Researcher: Which surface does this nanobody cover on its target, a bacterial DUF503 domain-containing protein?

The target sequence is MVVGVSRVDIFFPENHSLKDKRQMLRKVIEKTRAKFNISMIEVDQSNLWQRARIGFTVAGVRQDHVNKVIENVHEYMESLYLGEVIDTSSEIIVIGNEI

The starting nanobody is EVQLVESGGGVVQPGGSLRLSCAASGFTFSEYAMYWYRQAAGIERELIASITRSGFKVYVKSVKGRFTISRDNSENTMYLQMNSLRAEDTGLYYCAKYRRPGFGEDEDFGEDNLYWGQGTLVTVSS

Predicted structure:
Amino acid sequence: MVVGVSRVDIFFPENHSLKDKRQMLRKVIEKTRAKFNISMIEVDQSNLWQRARIGFTVAGVRQDHVNKVIENVHEYMESLYLGEVIDTSSEIIVIGNEI
Amino acid sequence: EVQLVESGGGVVQPGGSLRLSCAASGFTFSEYAMYWYRQAAGIERELIASITRSGFKVYVKSVKGRFTISRDNSENTMYLQMNSLRAEDTGLYYCAKYRRPGFGEDEDFGEDNLYWGQGTLVTVSS
Repeated sequence: MVVGVSRVDIFFPENHSLKDKRQMLRKVIEKTRAKFNISMIEVDQSNLWQRARIGFTVAGVRQDHVNKVIENVHEYMESLYLGEVIDTSSEIIVIGNEI
Repeated sequence: EVQLVESGGGVVQPGGSLRLSCAASGFTFSEYAMYWYRQAAGIERELIASITRSGFKVYVKSVKGRFTISRDNSENTMYLQMNSLRAEDTGLYYCAKYRRPGFGEDEDFGEDNLYWGQGTLVTVSS
């Protein structure tokens, strides 16, 4: 079994309140989860108006498939143009004795 | 015609560093995600890192924190900075791209959809 794990830091340049951040973050998460079979959440709740951290995971059988899903999620999030992805950290993990 | 030419391999001591390059031609480099694979003796090629056209990076756990993938679209070149090298990093390193640009799961279920370079050999001798 292969697991992909990704942390995505997003900057919302147009936000001027926590309400604006939560509205934009909700849109990003809802649209992304609607398109991909992944688990996605906000991982660090902060009072920053313009910054949020999202985490998501994907399970699969093959490393290249899981990697492609991670890539597709990243490119999709950028294509929404709801915020700017400013940093990511993504990792592929093999679980079990078979590779 | 698509060409991918890897370079920068060599012999290095454990704990050392190497920087691999992949010179690309025959396609619009900036429109494609790019990939590093490696093949150790007796093992199938394995994906180790990828970089999207927007610059988002993915690593397998075994290299994360030690290797850095990057790209320079003006030079049509992808790089792999390898630090803290270990004996198990020994192998033939390939750059690769998919036949078509963009994203979608239907386009990517195996090595048959990838163009490969010839590889560059990395040997970490103890």

Modeller: It covers one side of a helix and the strand beside it. CDR2 runs along the strand and, with the adjoining framework, pairs with it backbone to backbone, while side chains from all three CDRs meet the helix. The structures are computer models, and every effect on binding is predicted from them rather than measured. Numbering is sequential along each chain and follows no antibody scheme.

Researcher: With the starting design as the baseline, what does F109Y in CDR3 do?

Modeller: It ranks about the same. The binder's F109 rests against H65 of the target helix, whereas tyrosine rests against K68. Trading one neighbour for another brings no evident advantage, so phenylalanine stays.

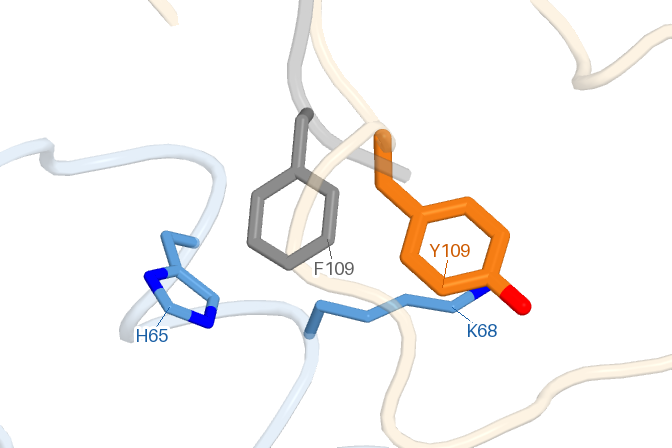
F109Y is shown with the old side chain in gray, the new one in orange, and target residues H65 and K68 in blue. Only one of the repeated predictions is pictured each time, with dashes for its possible hydrogen bonds; the text goes by what most predictions agree on, which may be fewer bonds.

Researcher: What about G104S, in the same loop?

Modeller: Predicted binding is essentially unchanged. The glycine only grazes the target's K68 and N72, and serine finds no lasting contact. Its added hydroxyl goes unused by the target, and the mutation is dropped.

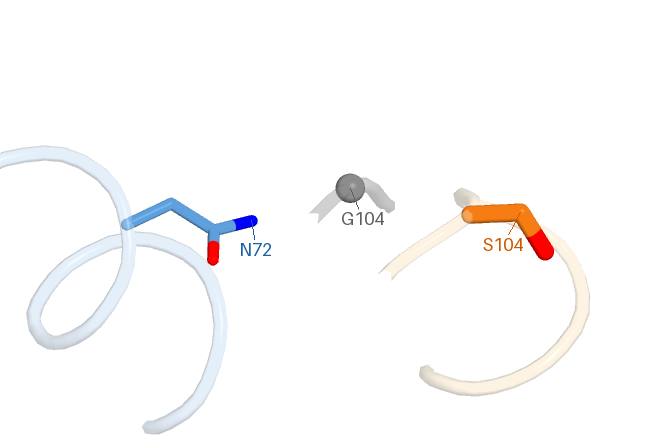
G104S is shown near target residue N72.

Researcher: How does E111R, a charge reversal in CDR3, fare?

Modeller: It ranks higher and becomes the baseline. The original glutamate has only a marginal contact with the target's R62. Arginine forms a salt bridge with D64 on the target helix, and the binder's framework residue Y37 gains a hydrogen bond to the same aspartate. The likely benefit is that an acidic target residue now has a positive partner, in place of a negative side chain that was doing little.

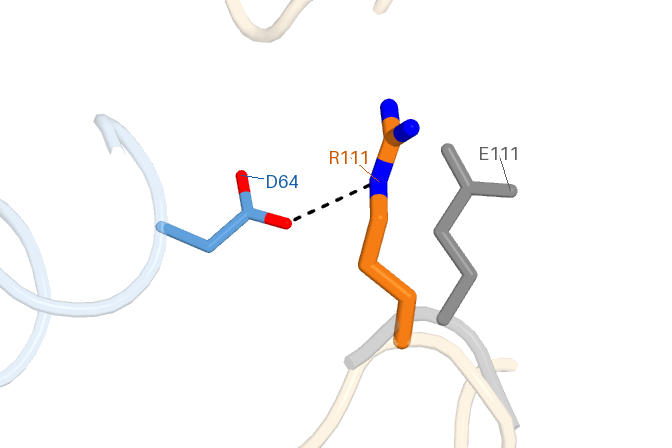
E111R is shown with target residue D64.

Researcher: With R111 in place, what comes of F109Y?

Modeller: It scores level with the new baseline. Here the phenylalanine lies against the target's K68, while tyrosine touches both H65 and K68 and hydrogen bonds to N72. The extra contacts do not translate into a predicted gain, so F109 remains.

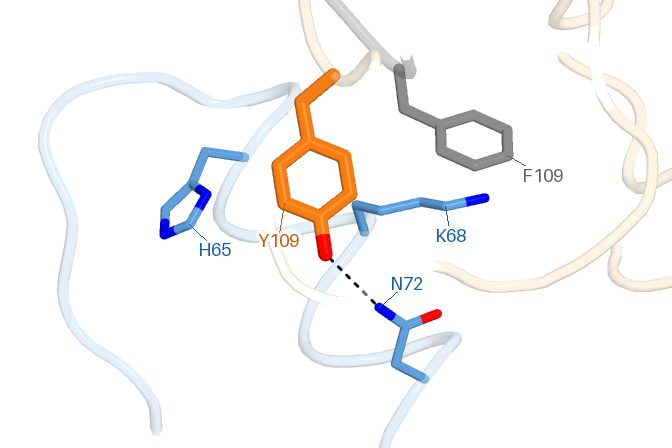
F109Y is shown among target residues H65, K68 and N72.

Researcher: And K57T, in CDR2?

Modeller: Predicted affinity hardly moves. Lysine just brushes the target's S90, and threonine is similarly peripheral to T88 and S90. Although this part of CDR2 follows the target strand, the side chain at 57 seems to contribute little. Lysine is kept.

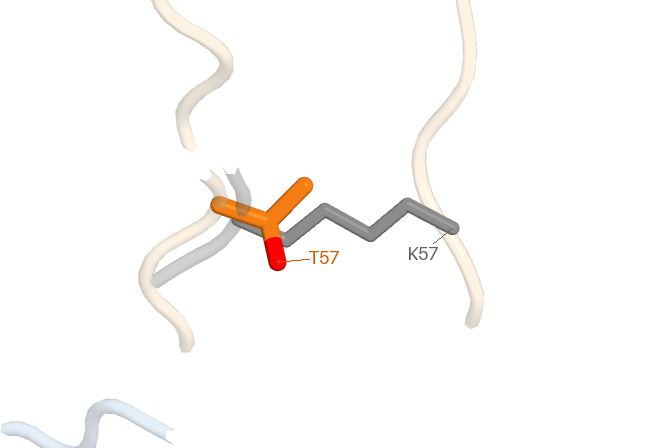
K57T is shown with no target residue close enough to draw.

Researcher: What does G104S do on the R111 baseline?

Modeller: The ranking is again about the same. Glycine skims the target's N72, and serine skims K68 and N72. Neither makes a substantial interaction, and the baseline keeps its glycine.

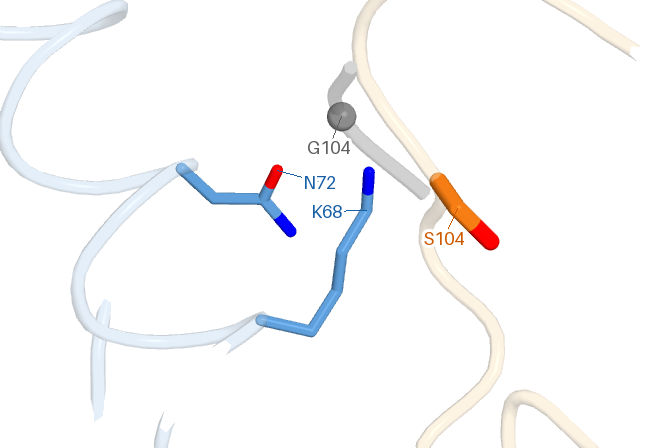
G104S is shown with target residues K68 and N72.

Researcher: The next step is V58N, in CDR2. How does it compare?

Modeller: Predicted binding is weaker, so valine stays. V58 sits between the target's helix and strand, touching N67 and I70 on one and S90 and I92 on the other. Asparagine still meets S90 and I92, and it hydrogen bonds to N67 and the backbone of E91. But contact with I70 disappears, as does the backbone hydrogen bond between the binder's Y59 and the target's S90.

Other hydrogen bonds appear, from the binder's T52 and S54 to the target's E75, and from the binder's K64 to the S90 backbone. They apparently cannot repay the cost of putting a polar amide beside two isoleucines and loosening the strand pairing.

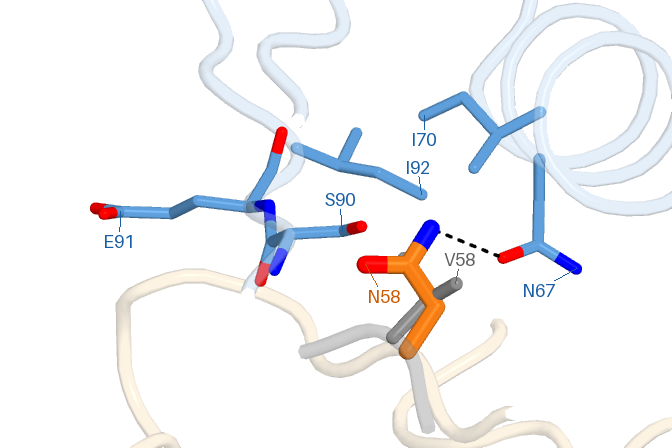
V58N is shown with target residues N67, I70, S90, E91 and I92.

Researcher: What happens with Y35R, in CDR1?

Modeller: It scores far below the baseline and is discarded. Y35 lies against the target's E71 and hydrogen bonds to it. Arginine might seem a natural partner for that glutamate, but the variant has no reliably predicted placement on the target, so its contacts cannot be read. Perhaps the site needs the shape and reach of a rigid ring tipped with a hydroxyl, which a flexible, charged chain does not supply.

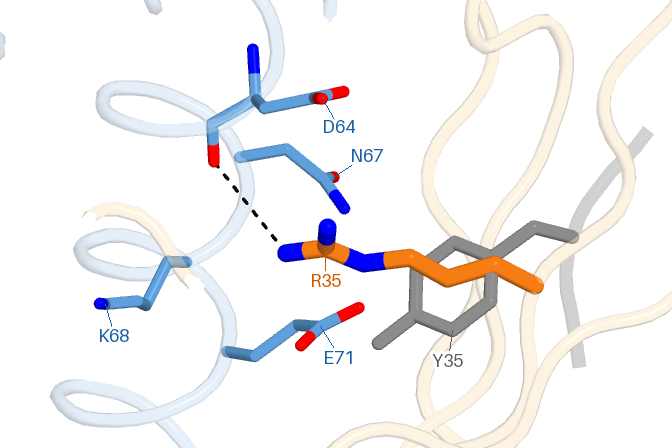
Y35R is shown with target residues D64, N67, K68 and E71.

Researcher: Back in CDR3, what about F103H?

Modeller: There is no appreciable change in rank. Phenylalanine leans on the target's N72 and E75, while histidine makes a hydrogen bond to E75. A polar interaction seems to compensate for the lost ring contact, and F103 is retained.

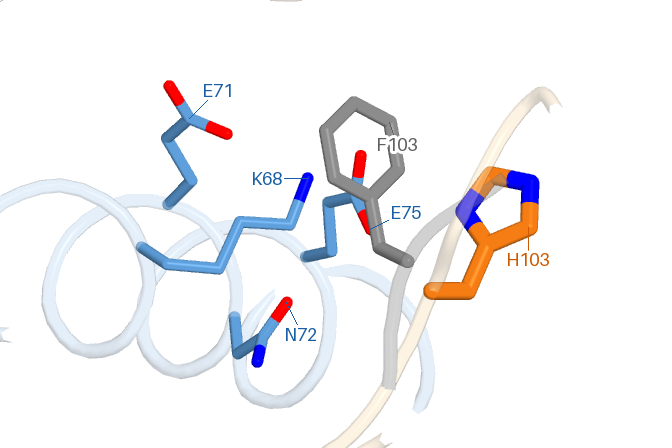
F103H is shown with target residues K68, E71, N72 and E75.

Researcher: K57L puts a hydrophobic side chain into CDR2. What is the result?

Modeller: Predicted affinity stays where it was, and so does the baseline. Leucine, like lysine, scarcely reaches the target's S90. The binder's T52 and S54 gain hydrogen bonds to the target's E75 in this model, without a matching rise in rank. Charged, polar and hydrophobic residues all fare alike at 57.

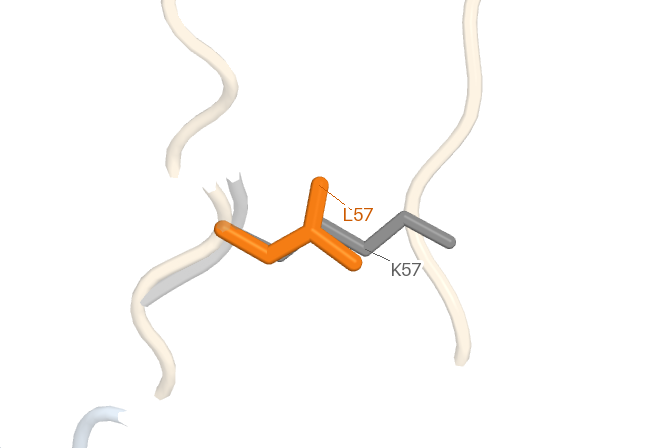
K57L is shown with no target residue near enough to include.

Researcher: How does S50V, also in CDR2, turn out?

Modeller: Predicted binding is far weaker, and serine stays. Its hydroxyl hydrogen bonds to both N67 and E71 on the target helix. With valine, the models give no trustworthy arrangement of the complex. Valine's side chain cannot form either bond, and its branched, nonpolar bulk probably fits poorly against these two polar residues.

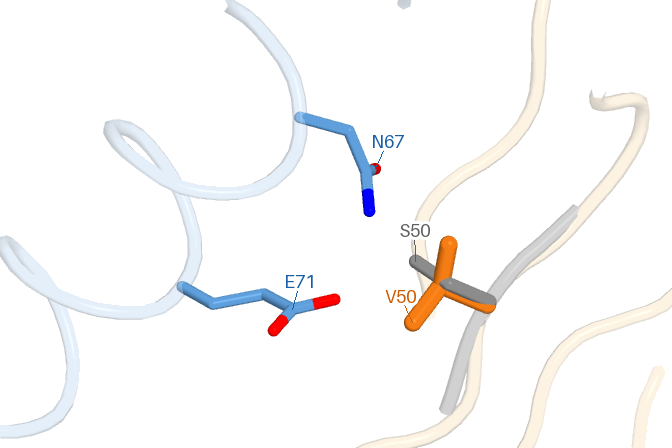
S50V is laid onto the earlier design's pose, with target residues N67 and E71.

Researcher: And G102E, which adds an acid to CDR3?

Modeller: It ranks alongside the baseline and is not carried forward. Glycine makes a glancing contact with the target's K68, but glutamate finds no stable partner, despite that nearby positive charge. A salt bridge appears elsewhere, between the binder's D108 and the target's R62, with no net predicted benefit.

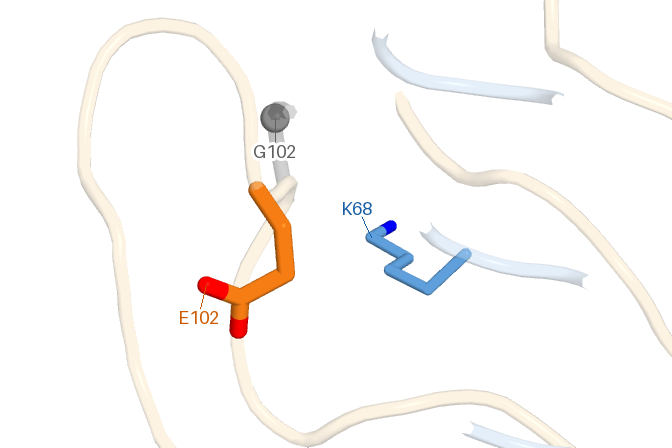
G102E is shown near target residue K68.

Researcher: What does V58M do in CDR2?

Modeller: It ranks far lower, so V58 is kept. Methionine preserves valine's contacts with the target's N67, S90 and I92 but loses I70. Its neighbours also shift: the binder's T52 leaves the target's E71, and the binder's F56 exchanges target residues H74 and E78 on the helix for I86 and D87.

The longer side chain may displace CDR2 from the helix. Both asparagine and methionine lose I70, which suggests that this position needs valine's compact shape as well as its hydrophobicity.

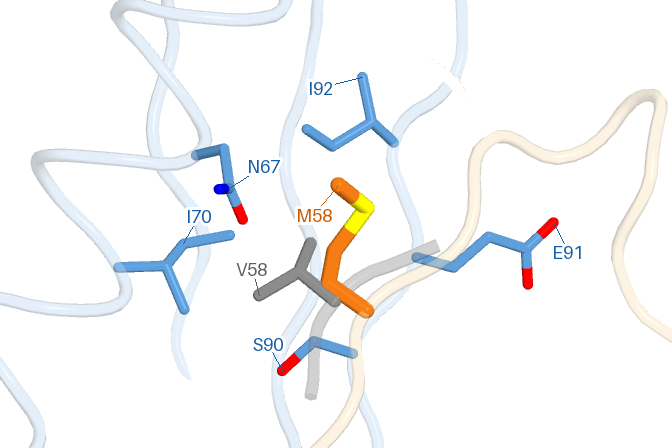
V58M is shown with target residues N67, I70, S90, E91 and I92.

Researcher: T52S removes a methyl group from CDR2. How does it score?

Modeller: Far above the baseline, so it is carried forward with E111R. Threonine rests against the target's E71, whereas serine lies against E75 and hydrogen bonds to it. The surrounding binder loop joins in: S54 bonds to E75 through both its backbone and its side chain, and F56 now touches that glutamate too. In exchange, the binder's S50 loses its hydrogen bond to E71, and Y35 loses its close packing there while keeping its hydrogen bond.

Removing the methyl plausibly lets the loop settle around E75. Hydrogen bonds to E75 also appear with K57L, without any gain, so the closer fit and the backbone bond may be what matters.

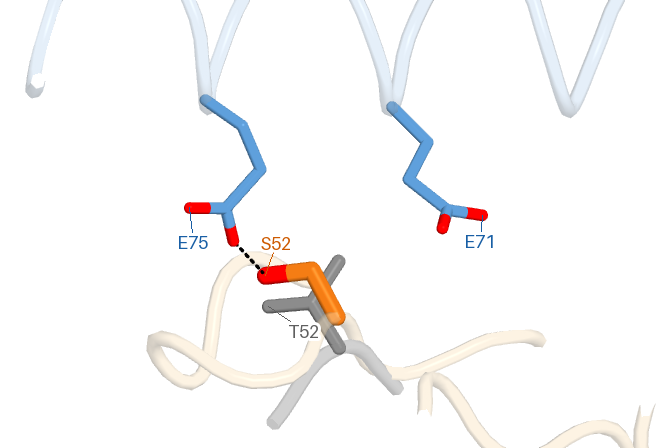
T52S is shown with target residues E71 and E75.

Researcher: On that baseline, what is the effect of Y35N in CDR1?

Modeller: Predicted affinity is much lower, and tyrosine stays. Y35 hydrogen bonds to the target's K68 and E71, while the shorter asparagine bonds to N67 instead. The hold on the target's E75 also loosens, as the binder's S52 and F56 no longer press against it and S54 loses its backbone bond.

New contacts from the binder's L47 to the target's Q63, and from the binder's Y98 to the backbone of target D64, do not compensate. The nanobody may be tilting toward that end of the helix. Together with Y35R, this points to a need for tyrosine's particular geometry.

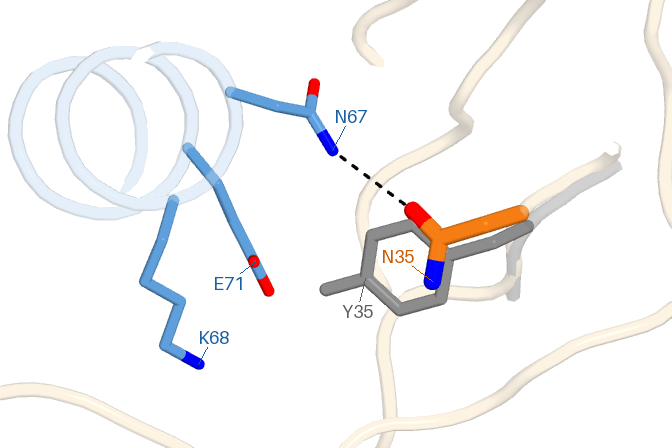
Y35N is shown with target residues N67, K68 and E71.

Researcher: How about F103Y, in CDR3?

Modeller: The two designs score about equally. Both rings lie against the target's N72, E75 and Y76, and tyrosine adds hydrogen bonds to the backbone of E75 and Y76. Those bonds may do little more than replace bonds to water. The baseline keeps phenylalanine.

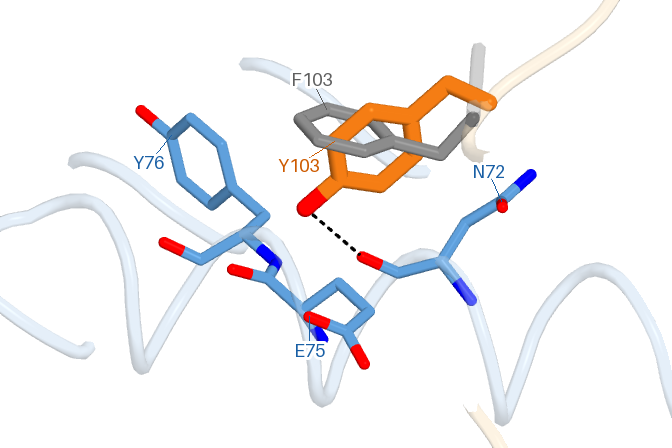
F103Y is shown with target residues N72, E75 and Y76.

Researcher: What does F56R do in CDR2?

Modeller: Predicted binding is about as strong as before, and the mutation is not adopted. F56 spreads across the target's H74, E75, E78, V85 and T88. Arginine still lies along H74, E78 and T88 and forms salt bridges with E75 and E78, but it gives up V85.

Elsewhere, the binder's S52 loses its hold on E75. The binder's Y35 loses its bond to the target's K68 while settling against E71, and the binder's L47 gains contact with the target's Q63. The gains and losses appear to cancel.

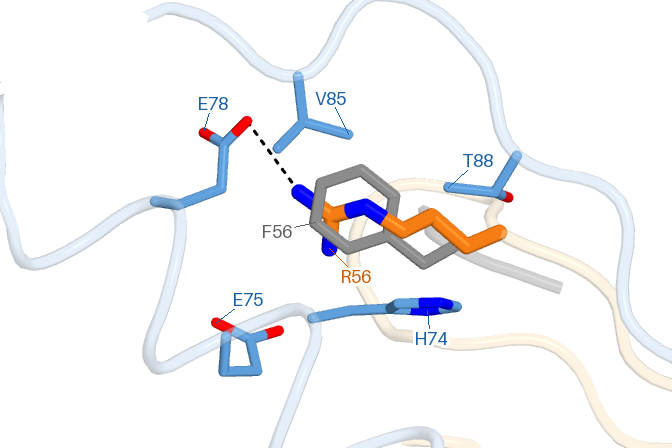
F56R is shown with target residues H74, E75, E78, V85 and T88.

Researcher: Which design is best overall?

Modeller: The one carrying T52S/E111R. It ranks far higher than the start, and its interface is predicted with confidence. In this model the binder's R111 rests against the target's D64, though without the salt bridge seen earlier, and Y37 keeps its hydrogen bond to that aspartate.

Its sequence is EVQLVESGGGVVQPGGSLRLSCAASGFTFSEYAMYWYRQAAGIERELIASISRSGFKVYVKSVKGRFTISRDNSENTMYLQMNSLRAEDTGLYYCAKYRRPGFGEDEDFGRDNLYWGQGTLVTVSS

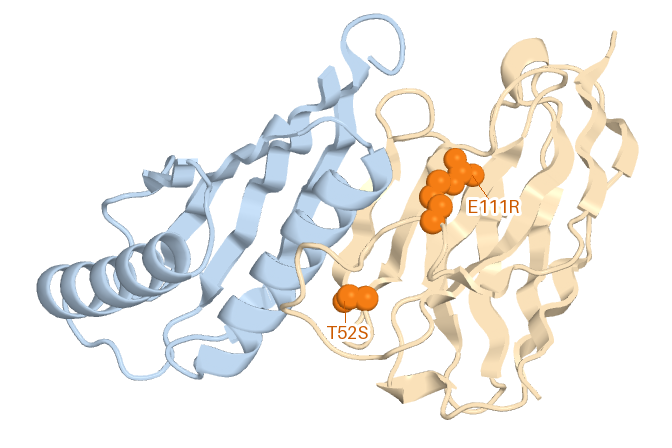
The whole final complex is shown with the target in pale blue, the binder in pale orange, and the side chains changed by T52S/E111R as orange spheres.

Researcher: So what does this target want from a binder?

Modeller: Along the helix, the predictions favor polar groups of closely matched size. That means tyrosine at binder position 35 for the target's K68 and E71, serine at 50 for N67, and serines at 52 and 54 around E75. They also favor arginine over glutamate at 111, next to the target's D64.

Between helix and strand, they favor a compact valine at 58 against the target's I70 and I92, with the binder's Y59 and K61 pairing with the strand backbone. Position 56 accepts phenylalanine or arginine, and 103 and 109 accept the alternative rings tried. The mutations at 57, 102 and 104 make little difference.

The changes to avoid are replacing the ring at 35, putting nonpolar bulk at 50, and making 58 polar or longer. Extra hydrogen bonds or salt bridges alone do not assure higher predicted affinity, especially when they come at the expense of the fit at these central positions.